# Side-Chain Substitutions in a Minibinder for a Flatworm TED Domain Protein

The target is a TED complement domain-containing protein from Platyhelminthes, the flatworms; the sequence used may represent a single domain. Its binding site is a largely helical surface on which nonpolar side chains lie among acidic and other polar ones. An 88-residue minibinder meets this site with two helices.

Target sequence: MGALSNLLYAMGNLEFSDSQRQASLALEYLCRTYPLVDEVVSESMGPVLHEEFIKNPDSHYLQMTPLQADILVSNKVNYTGGGWFTCFHQ

Starting binder sequence: PTENQKMFFKMANRIMRRARKALKTGSMSVKEGLIVKYNLKKLIRNAKKVLKKAKKEGDKAFIKYIKRKLRQLKKLLKKVKKLIKENN

Co-folded model of the target and the binder:
């Protein structure tokens, strides 16, 4: 369980928009700073969600549907081979 | 099955339920369809990896469960692809 999975989980938590905002801004900083992080986050959420996130990090979460939120949260539990968790944590 | 495998299918089932509802109610836009399509392909790939491991372990009940979930995921993916094609 890594920092990226926690931030993705927080960004998908529709109950707490202040936490969503903070997670979105932190993830944007990491994605812009570390290309490997950007690749992992993009693979996790897919290109459409990633584009919305990167273009509008301070507002995209306001329009996030429950289905989109579940997609973000699902990446916390997709471990058979540990993709972005293994990459980031190591 | 491991706790991670159980949680994976719990989340896959929830995503399928929400996507089916959106399709039934006509509320899935082409944009939402593209988002869901990507995720369904990812879920199918991961379910296949879990299936391979379950076959190596000889867990027949879990193998049957995974195969059923793969059929459900693939059927839903076809519906989402149809929505994208018909509204594009």
């Amino acid at each position: 369980m890594g920092a990226l999975s926690n931030l993705l989980y927080a960004m998908g938590n529709l109950e707490f928009s202040d936490s969503q905002r903070q997670a979105s801004l932190a993830l944007e900083y990491l994605c812009r700073t570390y290309p490997l992080v950007d690749e992992v986050v993009s693979e996790s959420m897919g290109p459409v969600l990633h584009e919305e996130f990167i273009k509008n990090p301070d507002s995209h979460y306001l329009q996030m549907t429950p289905l989109q939120a579940d997609i973000l949260v699902s990446n916390k539990v997709n471990y058979t081979g540990g993709g972005w968790f293994t990459c980031f944590h190591q | 099955p491991t706790e991670n495998q159980k949680m994976f299918f719990k989340m896959a089932n929830r995503i399928m339920r929400r996507a089916r509802k959106a399709l039934k109610t006509g509320s899935m836009s082409v944009k939402e369809g593209l988002i869901v399509k990507y995720n369904l392909k990812k879920l199918i790939r991961n379910a296949k990896k879990v299936l391979k491991k379950a076959k190596k372990e000889g867990d027949k009940a879990f193998i049957k469960y995974i195969k059923r979930k793969l059929r459900q995921l693939k059927k839903l993916l076809k519906k989402v692809k149809k929505l994208i094609k018909e509204n594009n």

Every structure here, and every gain, loss or neutral effect, is a computational estimate rather than a measurement. Each variant is built from the template, the best design so far, and compared with it. Substitutions always refer to the binder.

## 1. Ala19Leu + Lys42Phe

In helix 1, Ala19 grazes target Leu67. In helix 2, Lys42 forms a salt bridge with target Glu43 and hydrogen bonds to Asn75 and the backbone of Glu43 and Ser44. With both substitutions in place, predicted engagement of the target is far worse.

The binder shifts, Leu19 finds no stable partner, and Phe42 simply rests against target Asn75. A phenyl ring cannot replace lysine's polar bonds, a likely cost, although either substitution could contribute.

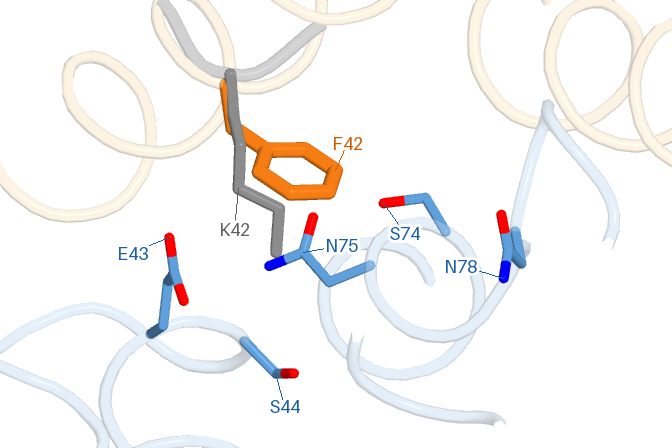
Lys42Phe near target Glu43, Ser44 and Asn75, with the old side chain gray, the new one orange and target residues blue. Throughout, dashed lines are the polar contacts of just the one model drawn; the text goes by what most predictions agree on, which may be fewer bonds.

## 2. Asn4Ile + Lys31Tyr

Asn4, in helix 1, brushes target Val77, while Lys31, in helix 2, contacts target Val48 and pairs with Glu52. The computed verdict on this pair is weaker binding.

Ile4 only skims target Val77 and Tyr79. Tyr31 keeps Val48 but loses Glu52, so a polar link may have been surrendered for little new packing.

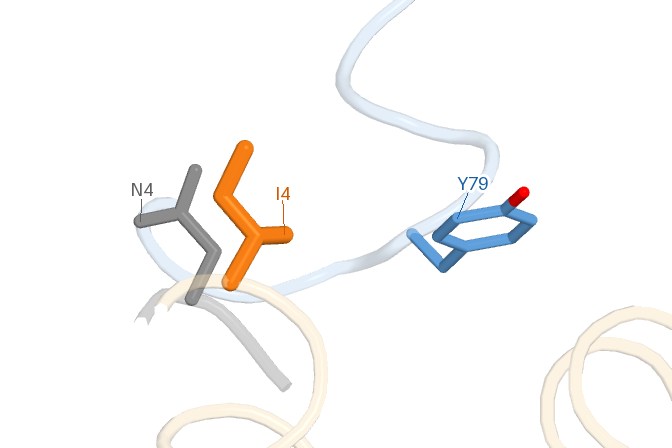
Asn4Ile beside target Tyr79.

## 3. Glu32Thr

Glu32, in helix 2, hydrogen-bonds to target Thr65 and Gln68 and lies against Leu67. Introduced here, threonine is a predicted setback for binding.

Thr32 makes only glancing contact with target Leu67 and Gln68. It is probably too short to reproduce glutamate's hydrogen bonds.

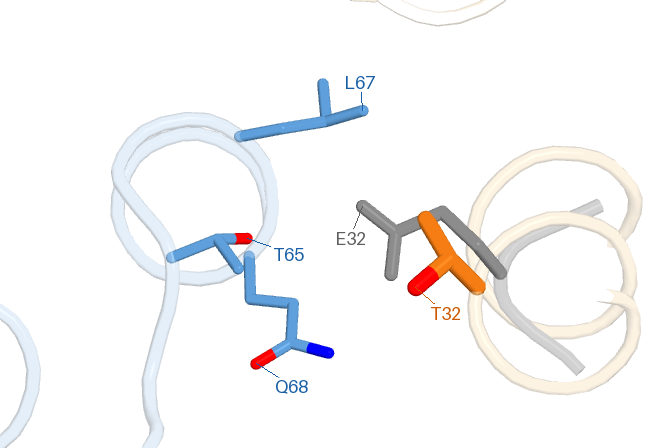
Glu32Thr with target Thr65, Leu67 and Gln68.

## 4. Glu32Asp

The glutamate linking target Thr65 and Gln68 is now shortened by a methylene group. The modelled outcome is a decline in binding.

Asp32 still bonds to target Gln68 but loses Thr65 and the packing against Leu67. Because the charge is unchanged, reach appears to matter.

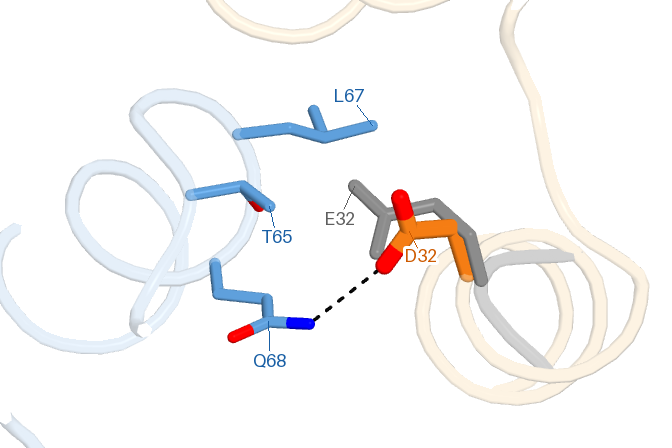
Glu32Asp with target Thr65, Leu67 and Gln68.

## 5. Arg18Ser

Arg18, in helix 1, lies along target Pro66 and Leu67 and forms a salt bridge with Asp70. Judged against the template, the serine variant's predicted hold is looser.

Ser18 touches target Leu67 and hydrogen-bonds to Asp70, but the Pro66 contact disappears. A small hydroxyl side chain seems a poor replacement for arginine's length and positive charge.

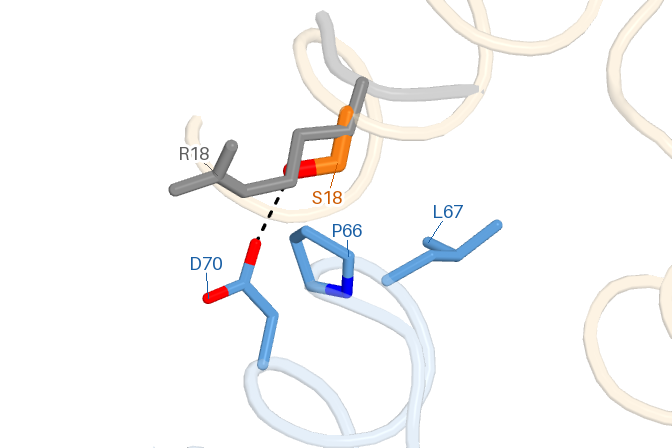
Arg18Ser with target Pro66, Leu67 and Asp70.

## 6. Phe8Leu

Phe8, in helix 1, lightly contacts target Val77 and Asn78. Following its replacement by leucine, the binder is expected to bind more weakly.

Leu8 actually sits more closely against target Val77, so the contacts do not explain the loss.

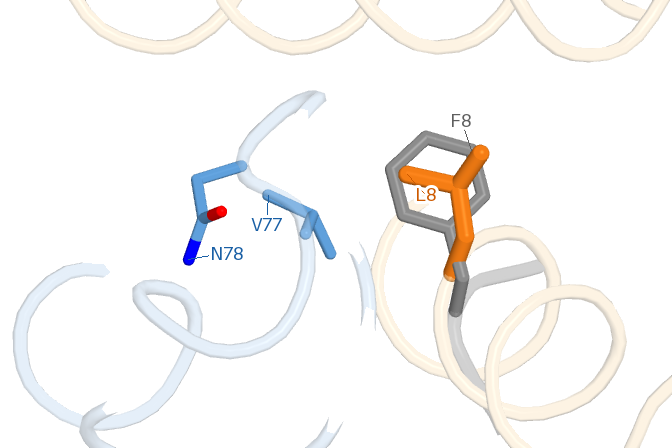
Phe8Leu with target Val77 and Asn78.

## 7. Met11Tyr

Met11, in helix 1, rests against target Asp70, Val73 and Ser74. With tyrosine in place, the target is predicted to be engaged better, and this variant becomes the template.

Tyr11 covers target Val73, Ser74 and Val77. Its rigid ring and polar tip may suit this partly polar surface better than a flexible methionine does.

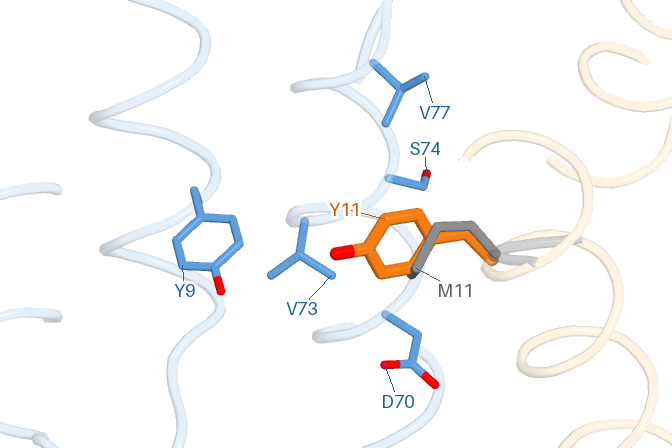
Met11Tyr with target Asp70, Val73, Ser74 and Val77.

## 8. Met28His

Met28 lies in a binder loop and just reaches target Leu67. The computed verdict on histidine is much weaker binding.

His28 makes no lasting target contact, and binder Glu32 loses its hydrogen bonds to target Thr65 and Gln68. The loop residue may therefore help position helix 2.

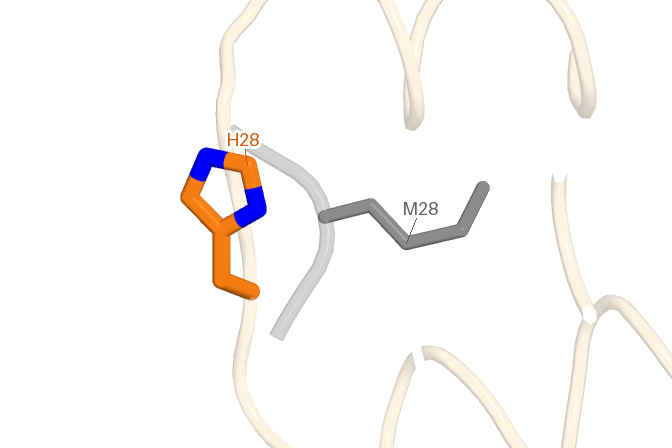
Met28His, with the old binder superimposed on the new pose and no target residue near enough to draw.

## 9. Asn4Phe + Phe8Val

In the current template, Asn4 hydrogen-bonds to the backbone of target Asn78, and Phe8 lies against Tyr79. Together, these substitutions are a predicted setback.

Phe4 reaches target Val77 and Phe85, while Val8 merely brushes Val77. The new packing apparently fails to repay the lost hydrogen bond and aromatic contact, whose separate costs are unknown.

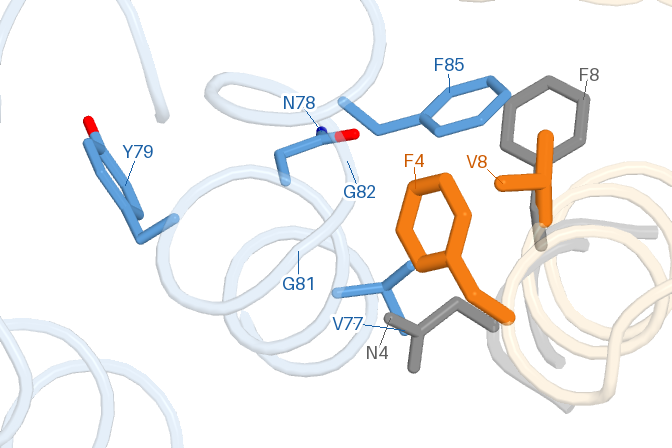
Asn4Phe + Phe8Val with target Val77, Asn78, Tyr79 and Phe85.

## 10. Arg18Glu + Tyr38Leu

Arg18 pairs with target Asp70. Tyr38, in helix 2, lies over target Gly46 and Pro47 and hydrogen-bonds to the Glu43 backbone. The modelled outcome is a steep decline in binding.

The variant cannot be placed reliably on the target, so its contacts are unknown. Glu18 would plausibly repel target Asp70, and Leu38 lacks a hydroxyl for the backbone bond.

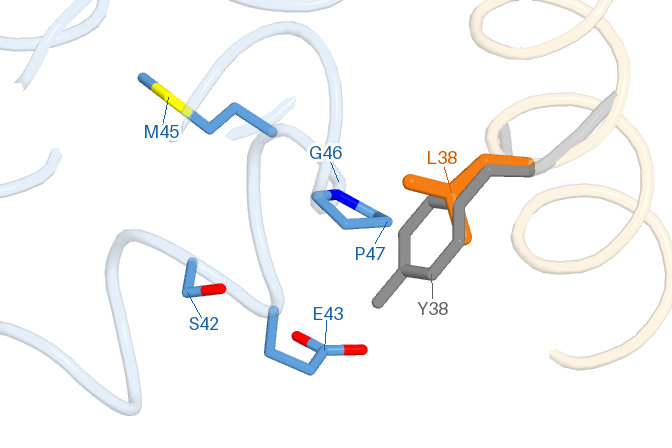
Tyr38Leu, superimposed on the earlier design's pose, near target Glu43, Gly46 and Pro47.

## 11. Lys31Arg + Glu32Met

Lys31 contacts target Val48 and Glu52, while Glu32 bonds to target Thr65 and Gln68. This variant's computed hold is looser than the template's.

Arg31 preserves lysine's contacts, including the salt bridge. Met32 lies against target Leu67 and Gln68 without hydrogen bonding, making it the likelier cause: length alone seems insufficient there.

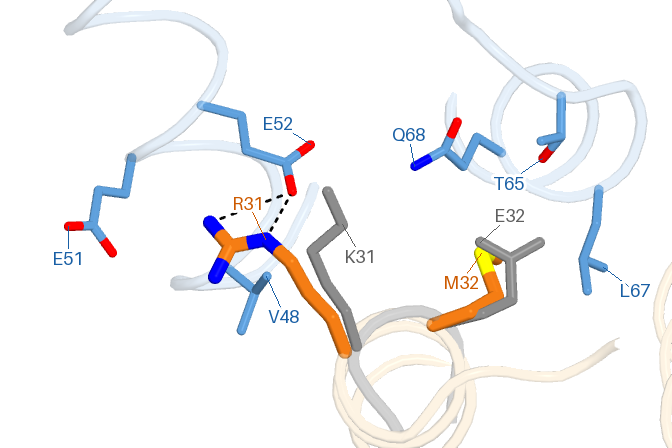
Lys31Arg + Glu32Met with target Val48, Glu52, Thr65 and Gln68.

## 12. Met7Glu + Ile15Gln

Both positions lie in helix 1, Met7 against target Val77 and Ile15 against target Leu67, Asp70 and Ile71. Following these substitutions, predicted binding is stronger, and both pass into the template.

Glu7 scarcely reaches the target, whereas Gln15 touches target Leu67 and hydrogen-bonds to its backbone. Binder Tyr11 trades target Val73 for Asp70 and Ile71, and binder Phe8 settles against Val77. The new bond and repacking may explain the gain, but neither substitution is tested alone.

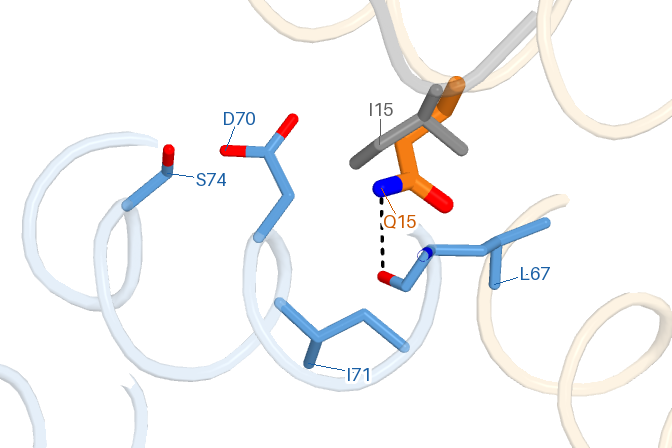
Ile15Gln with target Leu67, Asp70 and Ile71.

## 13. Leu34Phe + Lys42Arg

Leu34, in helix 2, grazes target Val48. Lys42 bonds to target Glu43 and Ser44 and now lies against Asn78 and Thr80. With both replaced, predicted engagement is far worse.

Phe34 adds no real contact. Arg42 keeps the backbone hydrogen bonds but loses the Glu43 salt bridge, and binder Phe8 and Tyr11 lose packing. The broader guanidinium group may fit poorly, though Phe34 could share responsibility.

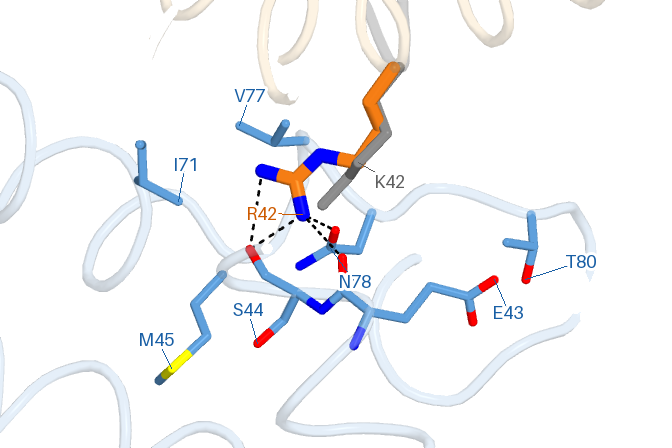
Lys42Arg with target Glu43, Ser44, Asn78 and Thr80.

## 14. Glu32Arg + Asn46Glu

Glu32 bonds to target Thr65 and Gln68, and Asn46, in helix 2, to the backbone of target Tyr79. The computed verdict is far weaker binding.

No dependable bound arrangement emerges. Arg32 turns a hydrogen-bond acceptor into a donor, and Glu46 removes an amide donor, so either might disrupt the interface.

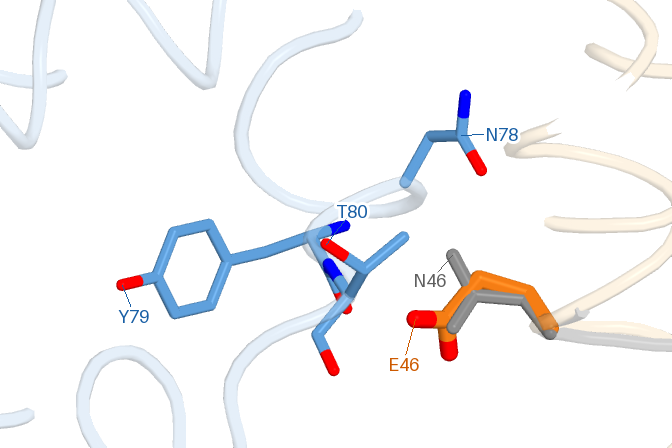
Asn46Glu, superimposed on the earlier design's pose, near target Asn78, Tyr79 and Thr80.

## 15. Lys31Asn

Lys31 lies against target Val48 and forms a salt bridge with Glu52. Introduced here, asparagine is predicted to be roughly neutral for binding, and the template is retained.

Asn31 gives up target Val48 but hydrogen-bonds to Glu52, while binder Gln15 gains a bond to target Asp70. A polar link to Glu52 may suffice without a positive charge.

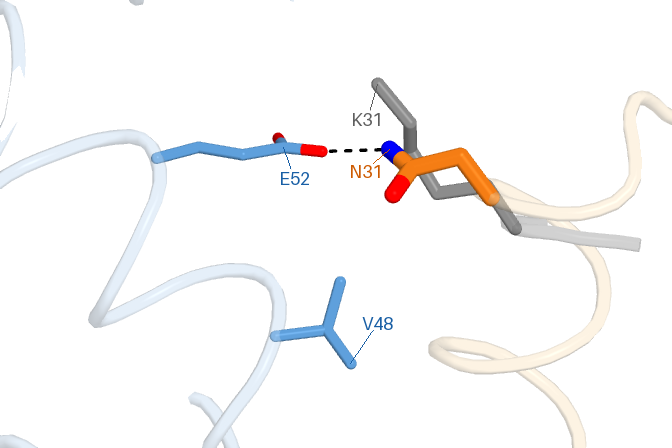
Lys31Asn with target Val48 and Glu52.

## 16. Tyr11Phe

Tyr11 spans target Asp70, Ile71, Ser74, Val77 and Asn78, and this substitution removes only its hydroxyl. The modelled outcome is a decline in binding.

Phe11 retains just target Ser74. The hydroxyl may help seat the ring, although Tyr11 shows no hydrogen bond to the target.

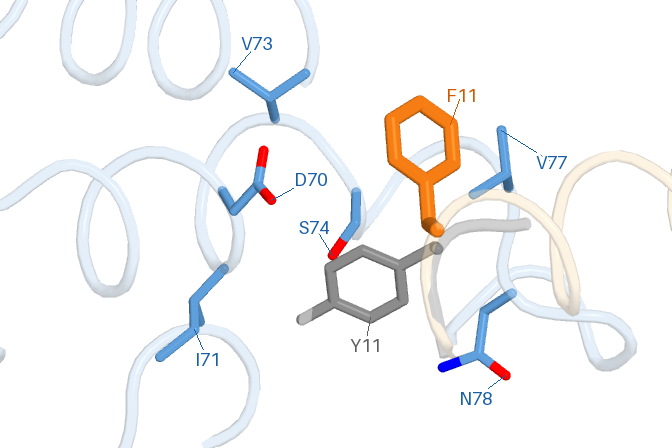
Tyr11Phe with target Asp70, Ile71, Ser74, Val77 and Asn78.

## 17. Phe8Arg

Phe8 rests against target Val77. Judged against the template, the arginine variant's predicted hold is much looser.

Arg8 only skims target Val77 and Asn78, and binder Tyr11 loses Asp70, Ile71 and Asn78. The phenyl ring may both suit the nonpolar valine and help keep Tyr11 in position.

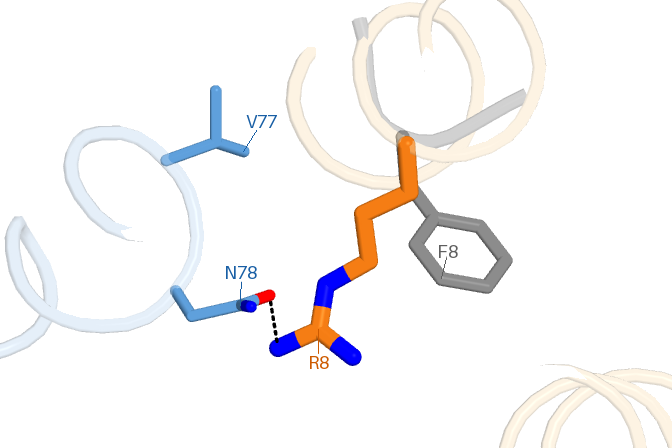
Phe8Arg with target Val77 and Asn78.

## 18. Phe8Met + Lys42Arg

Phe8 contacts target Val77, while Lys42 bonds to target Glu43 and Ser44. Following both substitutions, the binder is expected to bind far more weakly.

Met8 brushes target Val77 and Thr80. Arg42 keeps the Ser44 backbone bond but loses its bonds to Glu43. Arginine again fails to reproduce lysine's salt bridge, although the loss of the phenyl ring may also count.

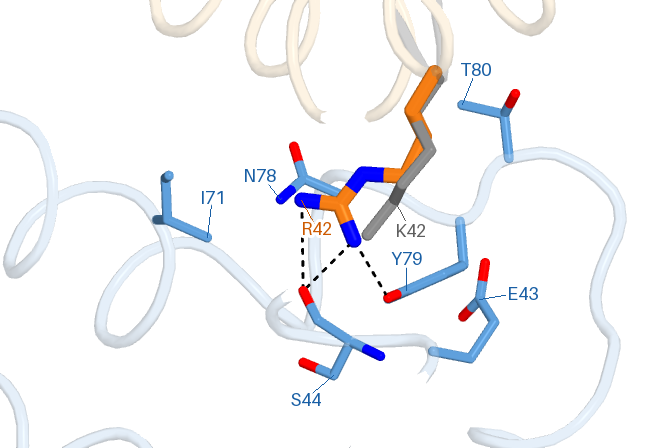
Lys42Arg with target Glu43, Ser44, Asn78 and Thr80.

## 19. Gln15Asn + Leu34Phe

Gln15 hydrogen-bonds to the backbone of target Leu67, and Leu34 lies at the edge of target Val48. With both substitutions in place, predicted engagement is far worse.

Asn15 loses the backbone bond, probably through shorter reach, and binder Phe8 and Tyr11 lose packing. Phe34 again adds little contact, and its own effect remains unresolved.

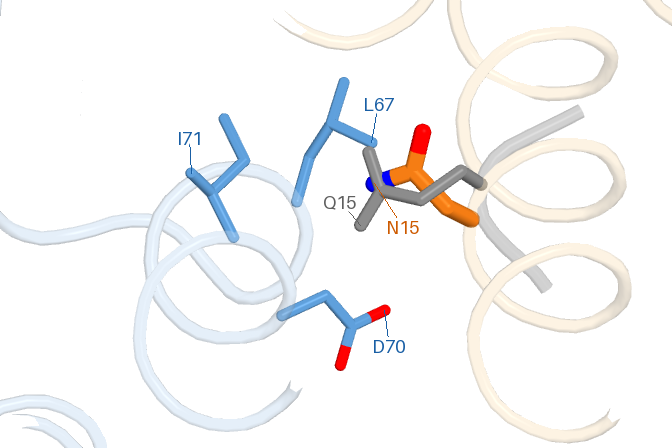
Gln15Asn with target Leu67, Asp70 and Ile71.

## The Resulting Design

The best design is variant 12, carrying Met7Glu + Met11Tyr + Ile15Gln. Its predicted binding is far better than that of the starting binder, and its interface is modelled with confidence.

Final binder sequence: PTENQKEFFKYANRQMRRARKALKTGSMSVKEGLIVKYNLKKLIRNAKKVLKKAKKEGDKAFIKYIKRKLRQLKKLLKKVKKLIKENN

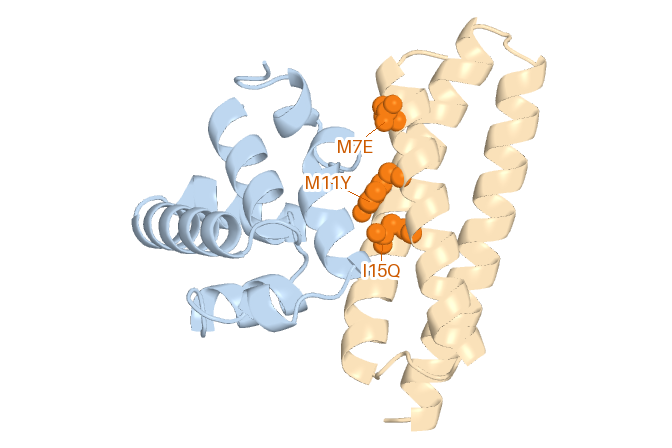
The final complex, with the target pale blue, the binder pale orange and side chains that differ from the start shown as orange spheres.

## What the Target Wants

On binder helix 1, the predictions favor phenylalanine at position 8 against target Val77, and tyrosine at 11 over the surface from Asp70 to Asn78. They also favor glutamine at 15, introduced alongside Glu7, to reach the target Leu67 backbone, and a long basic residue at 18 beside Pro66 and Leu67. Binder Arg14 supplies the final salt bridge to target Asp70.

On helix 2, they favor glutamate at 32 for target Thr65 and Gln68, and lysine or asparagine at 31 for Glu52. Binder Tyr38, Lys42 and Asn46 bond to the target backbone and appear worth keeping, although each is changed only in combination. Binder Ile35, Val36 and Asn39, never varied, lie against target Val48, Leu67 and Ile71, respectively.

The predictions disfavor shortening side chains that reach polar partners at 15, 18 and 32, reversing charges at 18 or 32, and placing histidine at loop position 28. Even conservative exchanges, such as Glu32Asp and Tyr11Phe, are computed to weaken binding, so this surface appears to select for precise reach and shape as well as chemical class.